# Designing a nanobody against a PTS EIIA type-4 domain-containing protein

A phenylalanine in a loop stood out at this site on the target, a PTS EIIA type-4 domain-containing protein from Erysipelotrichales. Around its ring lay polar loop residues and hydrophobic side chains from helices.

Target sequence: MRRLVIASHERMAEGVKNTLDFITNSSFSVYAVNAYTTQIPLENQLQSVFEEFETEDEIVILTDMLTGSVNQACIPYRNDHVFLMTGFNIPAALEILLYPQDKKLSEKELLRIVETARAQLQLVVSTEELEDE

Starting nanobody: QVQLVESGGGLVQAGDSLRLSCAASGLTFSNYPIGWFRQAPGREREFVASILPGLEGSYGTDSVKGRFAISRDNAKNTMYLQMNSLKPEDTAVYYCAAIQRLSSGRVATYWGQGTQVTVSS

Predicted starting complex, target first:
Amino acid sequence: MRRLVIASHERMAEGVKNTLDFITNSSFSVYAVNAYTTQIPLENQLQSVFEEFETEDEIVILTDMLTGSVNQACIPYRNDHVFLMTGFNIPAALEILLYPQDKKLSEKELLRIVETARAQLQLVVSTEELEDE
Amino acid sequence: QVQLVESGGGLVQAGDSLRLSCAASGLTFSNYPIGWFRQAPGREREFVASILPGLEGSYGTDSVKGRFAISRDNAKNTMYLQMNSLKPEDTAVYYCAAIQRLSSGRVATYWGQGTQVTVSS
Repeated sequence: MRRLVIASHERMAEGVKNTLDFITNSSFSVYAVNAYTTQIPLENQLQSVFEEFETEDEIVILTDMLTGSVNQACIPYRNDHVFLMTGFNIPAALEILLYPQDKKLSEKELLRIVETARAQLQLVVSTEELEDE
Repeated sequence: QVQLVESGGGLVQAGDSLRLSCAASGLTFSNYPIGWFRQAPGREREFVASILPGLEGSYGTDSVKGRFAISRDNAKNTMYLQMNSLKPEDTAVYYCAAIQRLSSGRVATYWGQGTQVTVSS
């Protein structure tokens, strides 16, 4: 089963989870880890979430920032079924969730998702870029 | 049983348009994430476009942005993919899909059989 784990400083992860659940009518397995919002150490929060998962589960962890304690805490979880992506946007999360459930995710496919997600981060500018339709 | 049946594929010239249809039975499209995927020869199946229950409008991949439009007719329980300004690189088998979270908590993906789209230069 594919699981999306969102981990962030503060409640960003909860907000992203709520957004994805709203957009998808809660059709996917999404978890939020809100680091530094309680007395529970981040490592214990992560351990509690991963204890809910089956060995066969396919896990993608999305972290807020490349250079930060949240991402650092997630690095040891990486293996052949657990992937880590940082600095994500909603398009990246959606493409991971929408990737065929009966196909295995791979590093190759996740790198492709990163490239398409980067293209969605844009400054909204004038309409002079409209092409002939 | 859930069934998805695609239609509307064919052989066309670059710059042409096609409209694909996907009729569903056993599942109501308006309640679930629905969309189109494609698989070109020698490549993995890739996402094209979707309608998400909580999102007004549609979401689609960059490579087809502005050229393809997904829509649905809830009365007919049918989804469409309008493909305009077709390019040879759009050549693929196109699959419709629906995603349902079951009462067990498991996520099921239902696939159609696929329809071939071939764009010659």

Numbering is sequential along each chain and follows no antibody scheme. All structures and binding effects here were computed, and would need experiments to confirm them.

The phenylalanine, target Phe28, initially lay against the binder's CDR3 loop, while CDR1 and CDR2 met the stretch from target Ile23 to Ser27. Each step mutated the best design so far, and only predicted improvements were carried forward.

## Step 1: Ala108Leu

Binder Ala108, in CDR3, had no steady target contact. Computed against the starting design, leucine was positive for binding and was kept.

Leu108 only grazed target Gln101, but other contacts shifted. Binder Pro33 exchanged target Thr24 for Phe28, binder Ile99 reached target Leu98, and binder Thr109 hydrogen-bonded to the backbone of target Gln101. The benefit was probably indirect, through the way the loops settled.

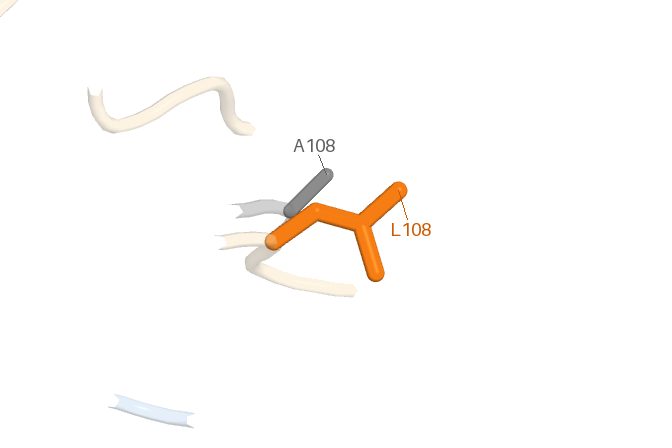
Ala108Leu, with the old side chain gray and the new one orange; target residues, blue in other close-ups, were too distant to draw. Throughout, dashed lines are the polar contacts of just the one model drawn; the text follows the consensus of the predictions, so the two can differ.

## Step 2: Pro33Phe

Binder Pro33, in CDR1, rested against target Ser27 and Phe28. Relative to the best design so far, phenylalanine greatly weakened the predicted association. No reliable bound structure emerged, perhaps because the large ring could not fit where compact proline had sat.

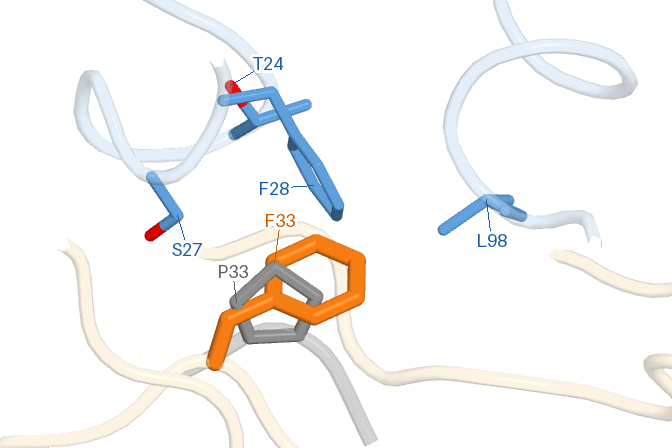
Pro33Phe beside target Thr24, Ser27, Phe28 and Leu98.

## Step 3: Pro33His and Ile99Val

Binder Pro33 shared target Phe28 with CDR3's Ile99, which also touched target Leu98. Once both mutations were in the sequence, predicted affinity was much lower, and the binder's placement was uncertain. Crowding at position 33 would fit the previous step too, but the two mutations were not separated.

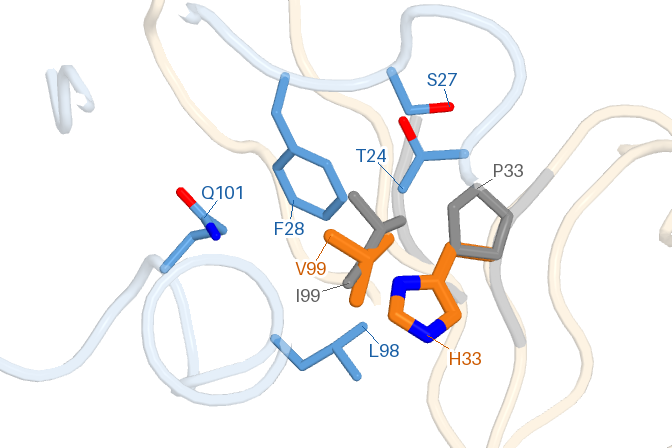
Pro33His and Ile99Val, laid onto the earlier pose, near target Ser27, Phe28 and Leu98.

## Step 4: Gly105Ala

Binder Gly105, in CDR3, just brushed target Met1. The computed effect of alanine on binding was strongly negative, leaving no dependable model of the complex. So faint a contact did not explain the loss. The loop may have needed a backbone shape that only glycine adopts easily.

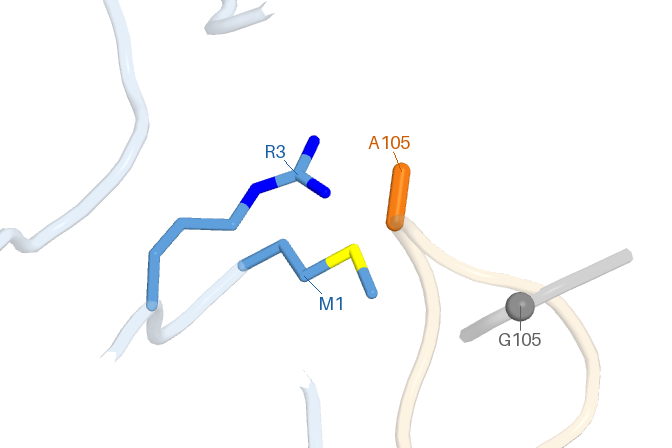
Gly105Ala, laid onto the earlier pose, near target Met1 and Arg3.

## Step 5: Gly105Phe

The same glycine beside target Met1 next became phenylalanine. This sharply weakened the modelled association, and no clear binding arrangement remained. Since even a methyl group had been costly, the likely problem was having a side chain there at all.

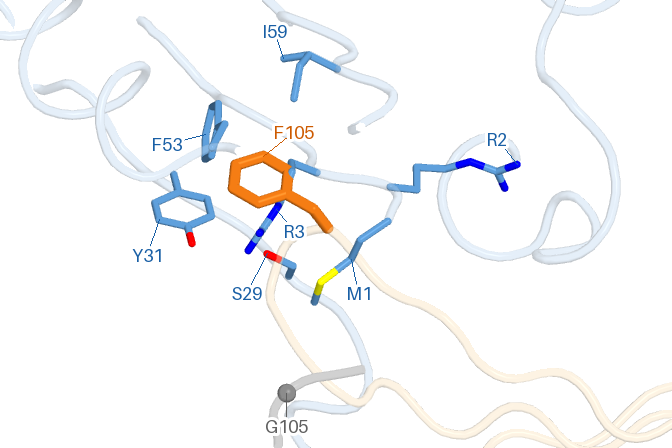
Gly105Phe, overlaid on the earlier pose, with target residues including Met1, Arg3 and Tyr31.

## Step 6: Leu52Arg

Binder Leu52, in CDR2, nestled among target Ile23, Leu94 and Leu98. With arginine in place, expected affinity was far lower, and the binder could not be placed reliably. Burying a charge is expensive, and this hydrophobic patch probably offered nothing to replace the water arginine would shed.

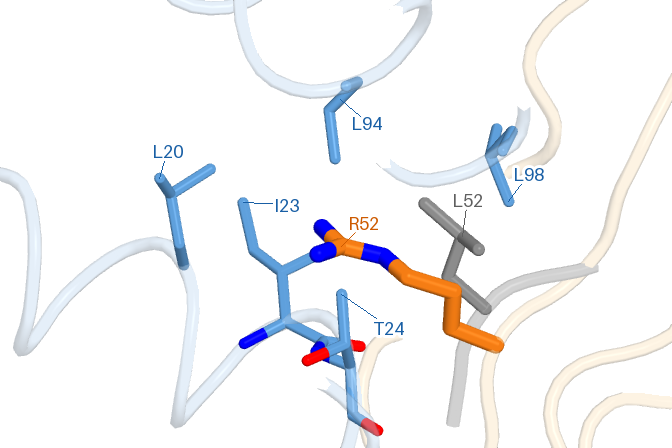
Leu52Arg, overlaid on the earlier pose, facing target Ile23, Leu94 and Leu98.

## Step 7: Thr109Asp

Binder Thr109, in CDR3, lay against target Gln101 and hydrogen-bonded to its backbone. Computed against the best design so far, aspartate was negative for binding.

Asp109 kept both contacts but sat near the like charge of target Asp102. Binder Trp111 lost its hydrogen bond to that aspartate and binder Ile99 left target Leu98, although binder Pro33 regained target Thr24. Repulsion may have added to the cost of replacing a small, neutral residue.

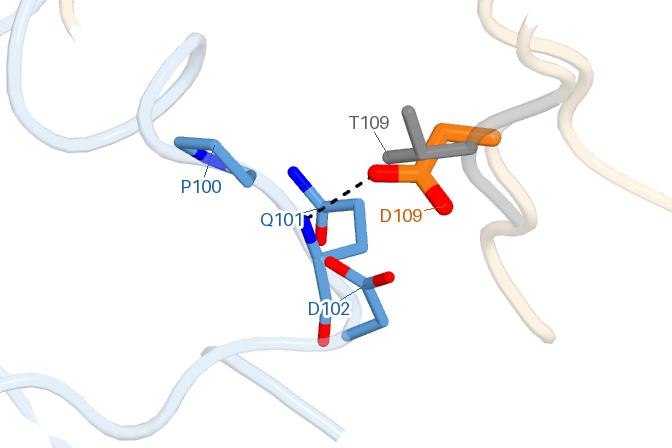
Thr109Asp beside target Pro100, Gln101 and Asp102.

## Step 8: Gly54Trp and Gly105Phe

Binder Gly54, in CDR2, shared a backbone-to-backbone hydrogen bond with target Ile23, while binder Gly105 skimmed target Met1. Together the mutations greatly weakened the predicted association and left the complex unresolved. Gly105Phe had done the same alone, so the tryptophan could not be judged.

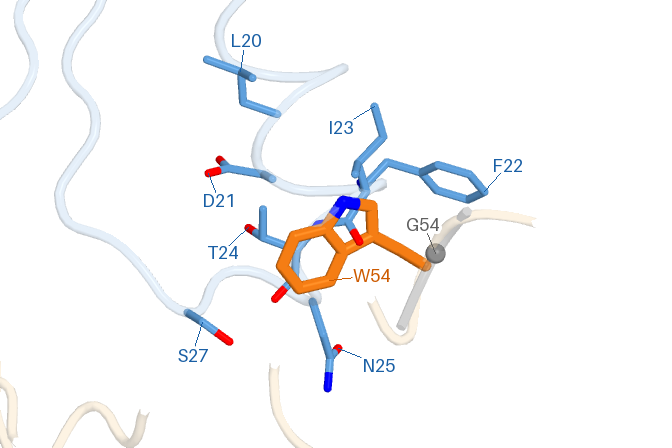
Gly54Trp, laid onto the earlier pose, near target Phe22, Ile23 and Thr24.

## Step 9: Arg101His

Binder Arg101, in CDR3, hydrogen-bonded to the backbone of target Ser26 and Phe28 and leaned on Ser27 between them. Once histidine replaced it, predicted affinity was much lower, with no trustworthy bound structure. Histidine probably lacked the reach and the multiple hydrogen-bond donors that suited arginine to this loop.

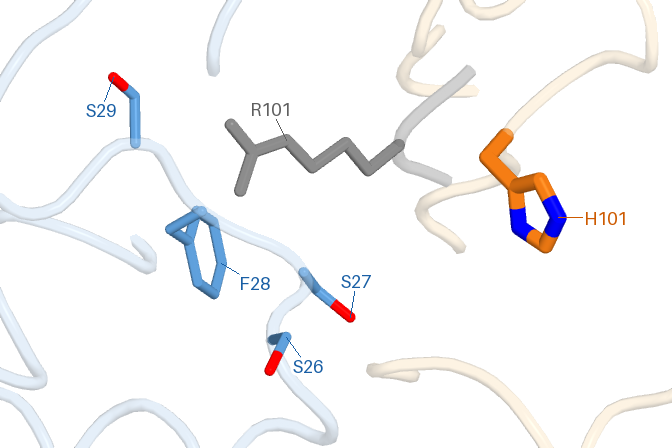
Arg101His, overlaid on the earlier pose, beside target Ser26 through Ser29.

## Step 10: Tyr32Asn

Binder Tyr32, in CDR1, made no lasting contact with the target. Asparagine was computed to be positive for binding, and it joined Leu108 in the best design so far.

Asn32 made no steady contact either, so the interface did not explain the gain. An effect on CDR1's shape was possible, since its neighbours Asn31 and Pro33 both met the target.

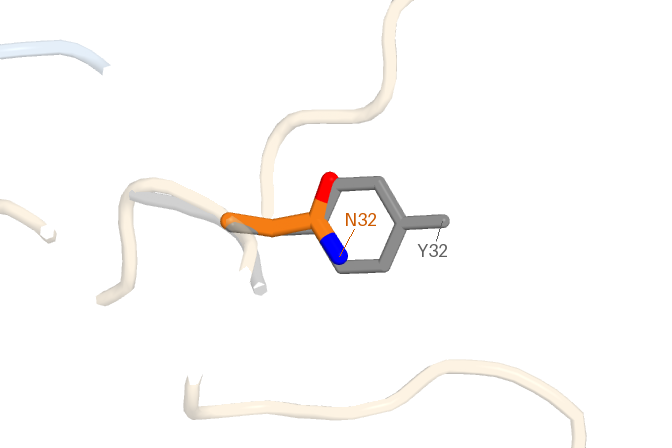
Tyr32Asn, with no target residue near enough to draw.

## Step 11: Gln100Arg

Binder Gln100, in CDR3, also lacked a steady partner. Relative to the best design so far, arginine left the predicted association about the same and was not kept. It too stayed clear of the target, which probably explained why the added charge mattered little.

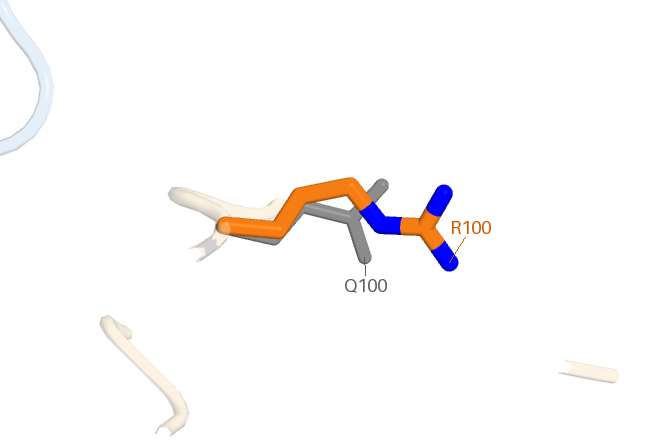
Gln100Arg, with no target residue within drawing range.

## Step 12: Val107Gln

Binder Val107, in CDR3, touched target Phe28 and Gln101. With glutamine in the sequence, expected affinity was far lower, and the binding geometry became uncertain. A longer, polar side chain was probably a poor substitute for a compact hydrophobic one against the aromatic ring.

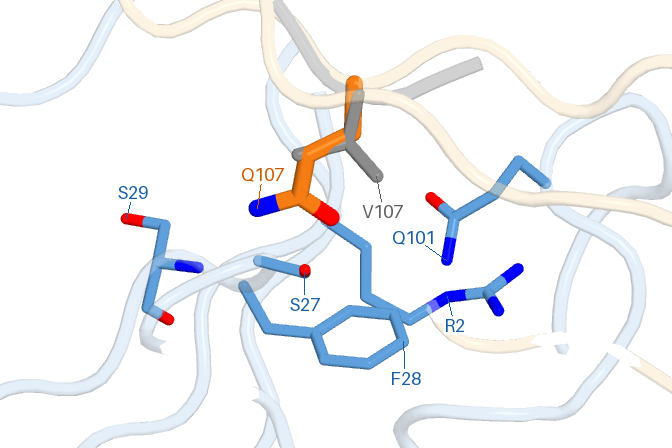
Val107Gln near target Ser27, Phe28, Ser29 and Gln101.

## Step 13: Thr109Arg

Binder Thr109 still held the backbone of target Gln101. Arginine's computed effect on binding was strongly negative, and no convincing complex formed. A positive charge might have seemed suited to nearby target Asp102, but both charges had now fared badly, suggesting that threonine's size and neutrality mattered more.

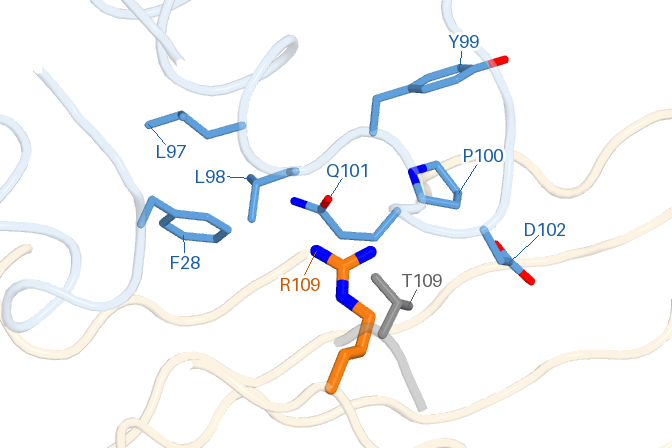
Thr109Arg with target Phe28 and Leu97 through Asp102.

## Step 14: Arg101Trp

Tryptophan replaced binder Arg101, the hydrogen-bond partner of target Ser26 and Phe28. It severely weakened the modelled association, leaving no reliable placement. As with histidine, a rigid ring probably could not reproduce arginine's bonds to the target backbone.

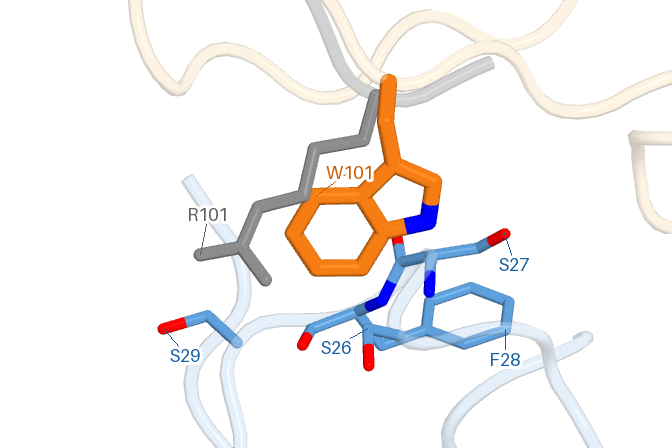
Arg101Trp, laid onto the earlier pose, beside target Ser26 through Ser29.

## Step 15: Leu55Asp and Thr109Ile

Binder Leu55, in CDR2, lightly touched target Ile23, and binder Thr109 bonded to target Gln101. Once both were mutated, predicted affinity was much lower, and the bound structure was unclear. Aspartate brought charge toward a hydrophobic residue and isoleucine removed a hydroxyl group, so either or both could have been responsible.

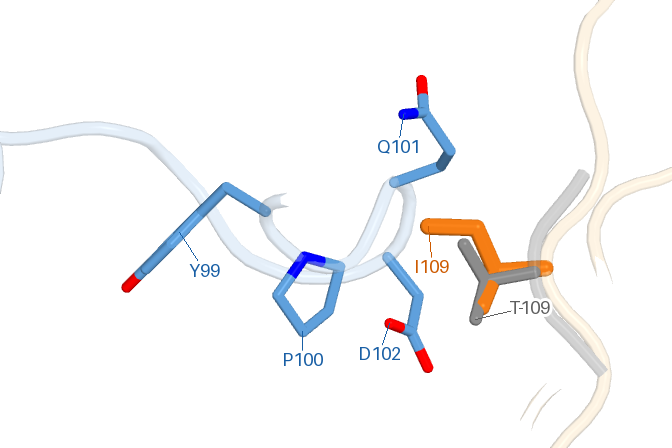
Thr109Ile, overlaid on the earlier pose, beside target Tyr99 through Asp102.

## Step 16: Gly54Gln

Binder Gly54 met target Ile23 backbone to backbone. Computed against the best design so far, glutamine was roughly flat for binding and was not retained.

Gln54 preserved the hydrogen bond and lay against target Phe22 and Ile23, while binder Leu55 also settled onto that isoleucine. There was apparently room for a side chain, but the added contacts brought no clear gain.

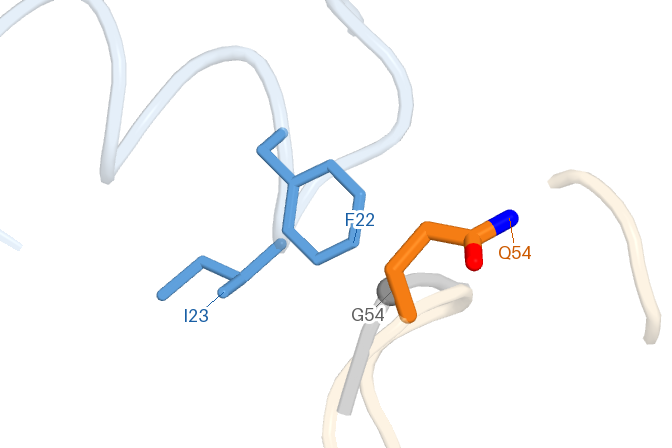
Gly54Gln beside target Phe22 and Ile23.

## Step 17: Tyr59Leu and Ile99Val

Binder Tyr59, in CDR2, rested on target Pro91 and Glu95, and binder Ile99 on target Phe28 and Leu98. Relative to the best design so far, the pair strengthened the predicted association, and both were carried forward.

Leu59 only grazed target Leu94 and Leu98, while Val99 retained just target Phe28. These sparser contacts did not explain the gain, and neither mutation could be credited alone. Valine's acceptance here did suggest that histidine had been the main problem in step 3.

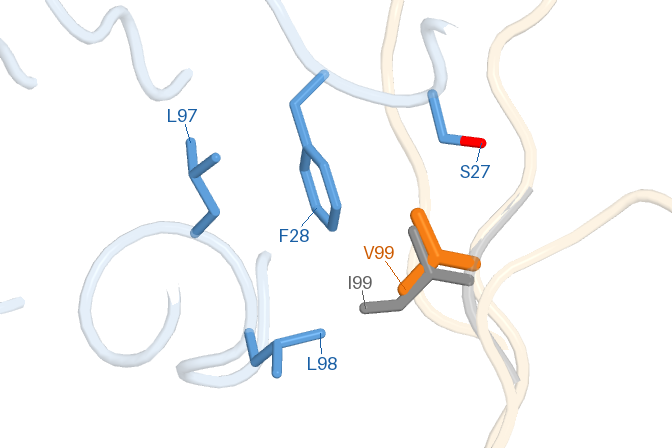
Ile99Val near target Ser27, Phe28, Leu97 and Leu98.

## Step 18: Pro53Gln

Binder Pro53, in CDR2, sat against target Thr24 and Asn25. With glutamine there, expected affinity was far lower.

Gln53 instead touched target Phe22 and Ile23 and hydrogen-bonded to their backbones, while binder Gly54 lost its bond to target Ile23. Binder Leu55 and Arg106 gained contacts with target Ile23 and Met1, respectively. Proline's rigidity had probably held CDR2 in an alignment that the new contacts could not make up for.

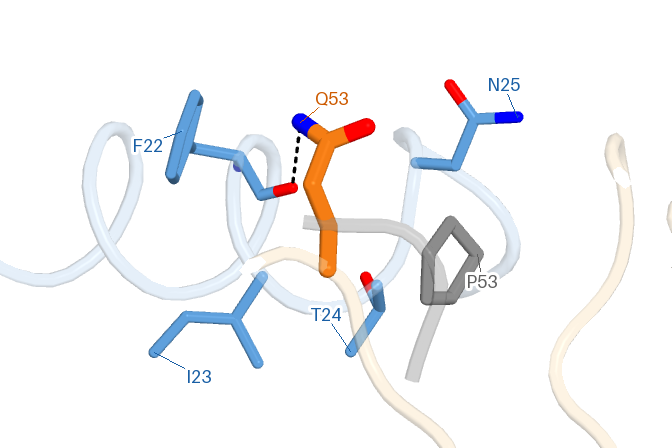
Pro53Gln beside target Phe22 through Asn25.

## The resulting design

The best design overall came from step 17 and carried Tyr32Asn, Tyr59Leu, Ile99Val and Ala108Leu. It was predicted to bind far better than the start, with moderate confidence in the modelled interface.

Final sequence: QVQLVESGGGLVQAGDSLRLSCAASGLTFSNNPIGWFRQAPGREREFVASILPGLEGSLGTDSVKGRFAISRDNAKNTMYLQMNSLKPEDTAVYYCAAVQRLSSGRVLTYWGQGTQVTVSS

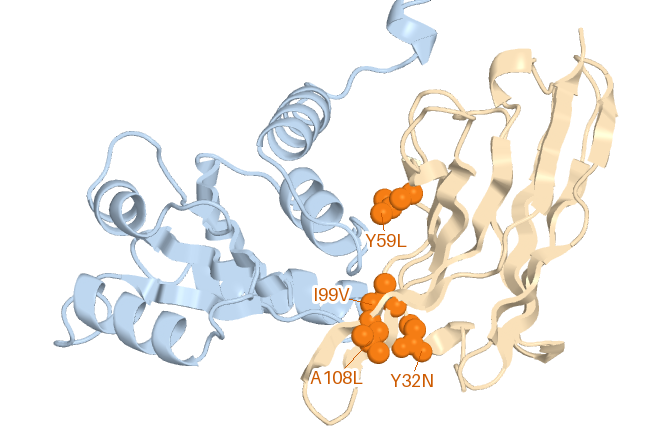
The whole final complex, with the target pale blue, the binder pale orange and the side chains that differ from the start as orange spheres.

## What this target wants from a binder

The predictions favored compact nonpolar side chains around target Phe28, supplied by binder Pro33, Val99 and Val107, and a leucine at binder position 52 against target Ile23, Leu94 and Leu98.

They also favored hydrogen bonds to the target's backbone: from a long arginine at binder position 101, a small neutral threonine at 109, and the main chain at 54, next to a proline at 53. Binder Asn31 added a hydrogen bond to target Asn25. From the framework, Phe37 and Trp111 covered target Pro100, with the tryptophan also bonding to target Asp102, and binder Glu44 formed a salt bridge with target Lys103.

In the binder, the predictions argued against bulk at 33, arginine at 52, either charge at 109, aromatic rings at 101, glutamine at 53 or 107, and replacing Gly105. The predicted gains came with those residues left intact and nearby ones changed, often at positions that ended up scarcely touching the target.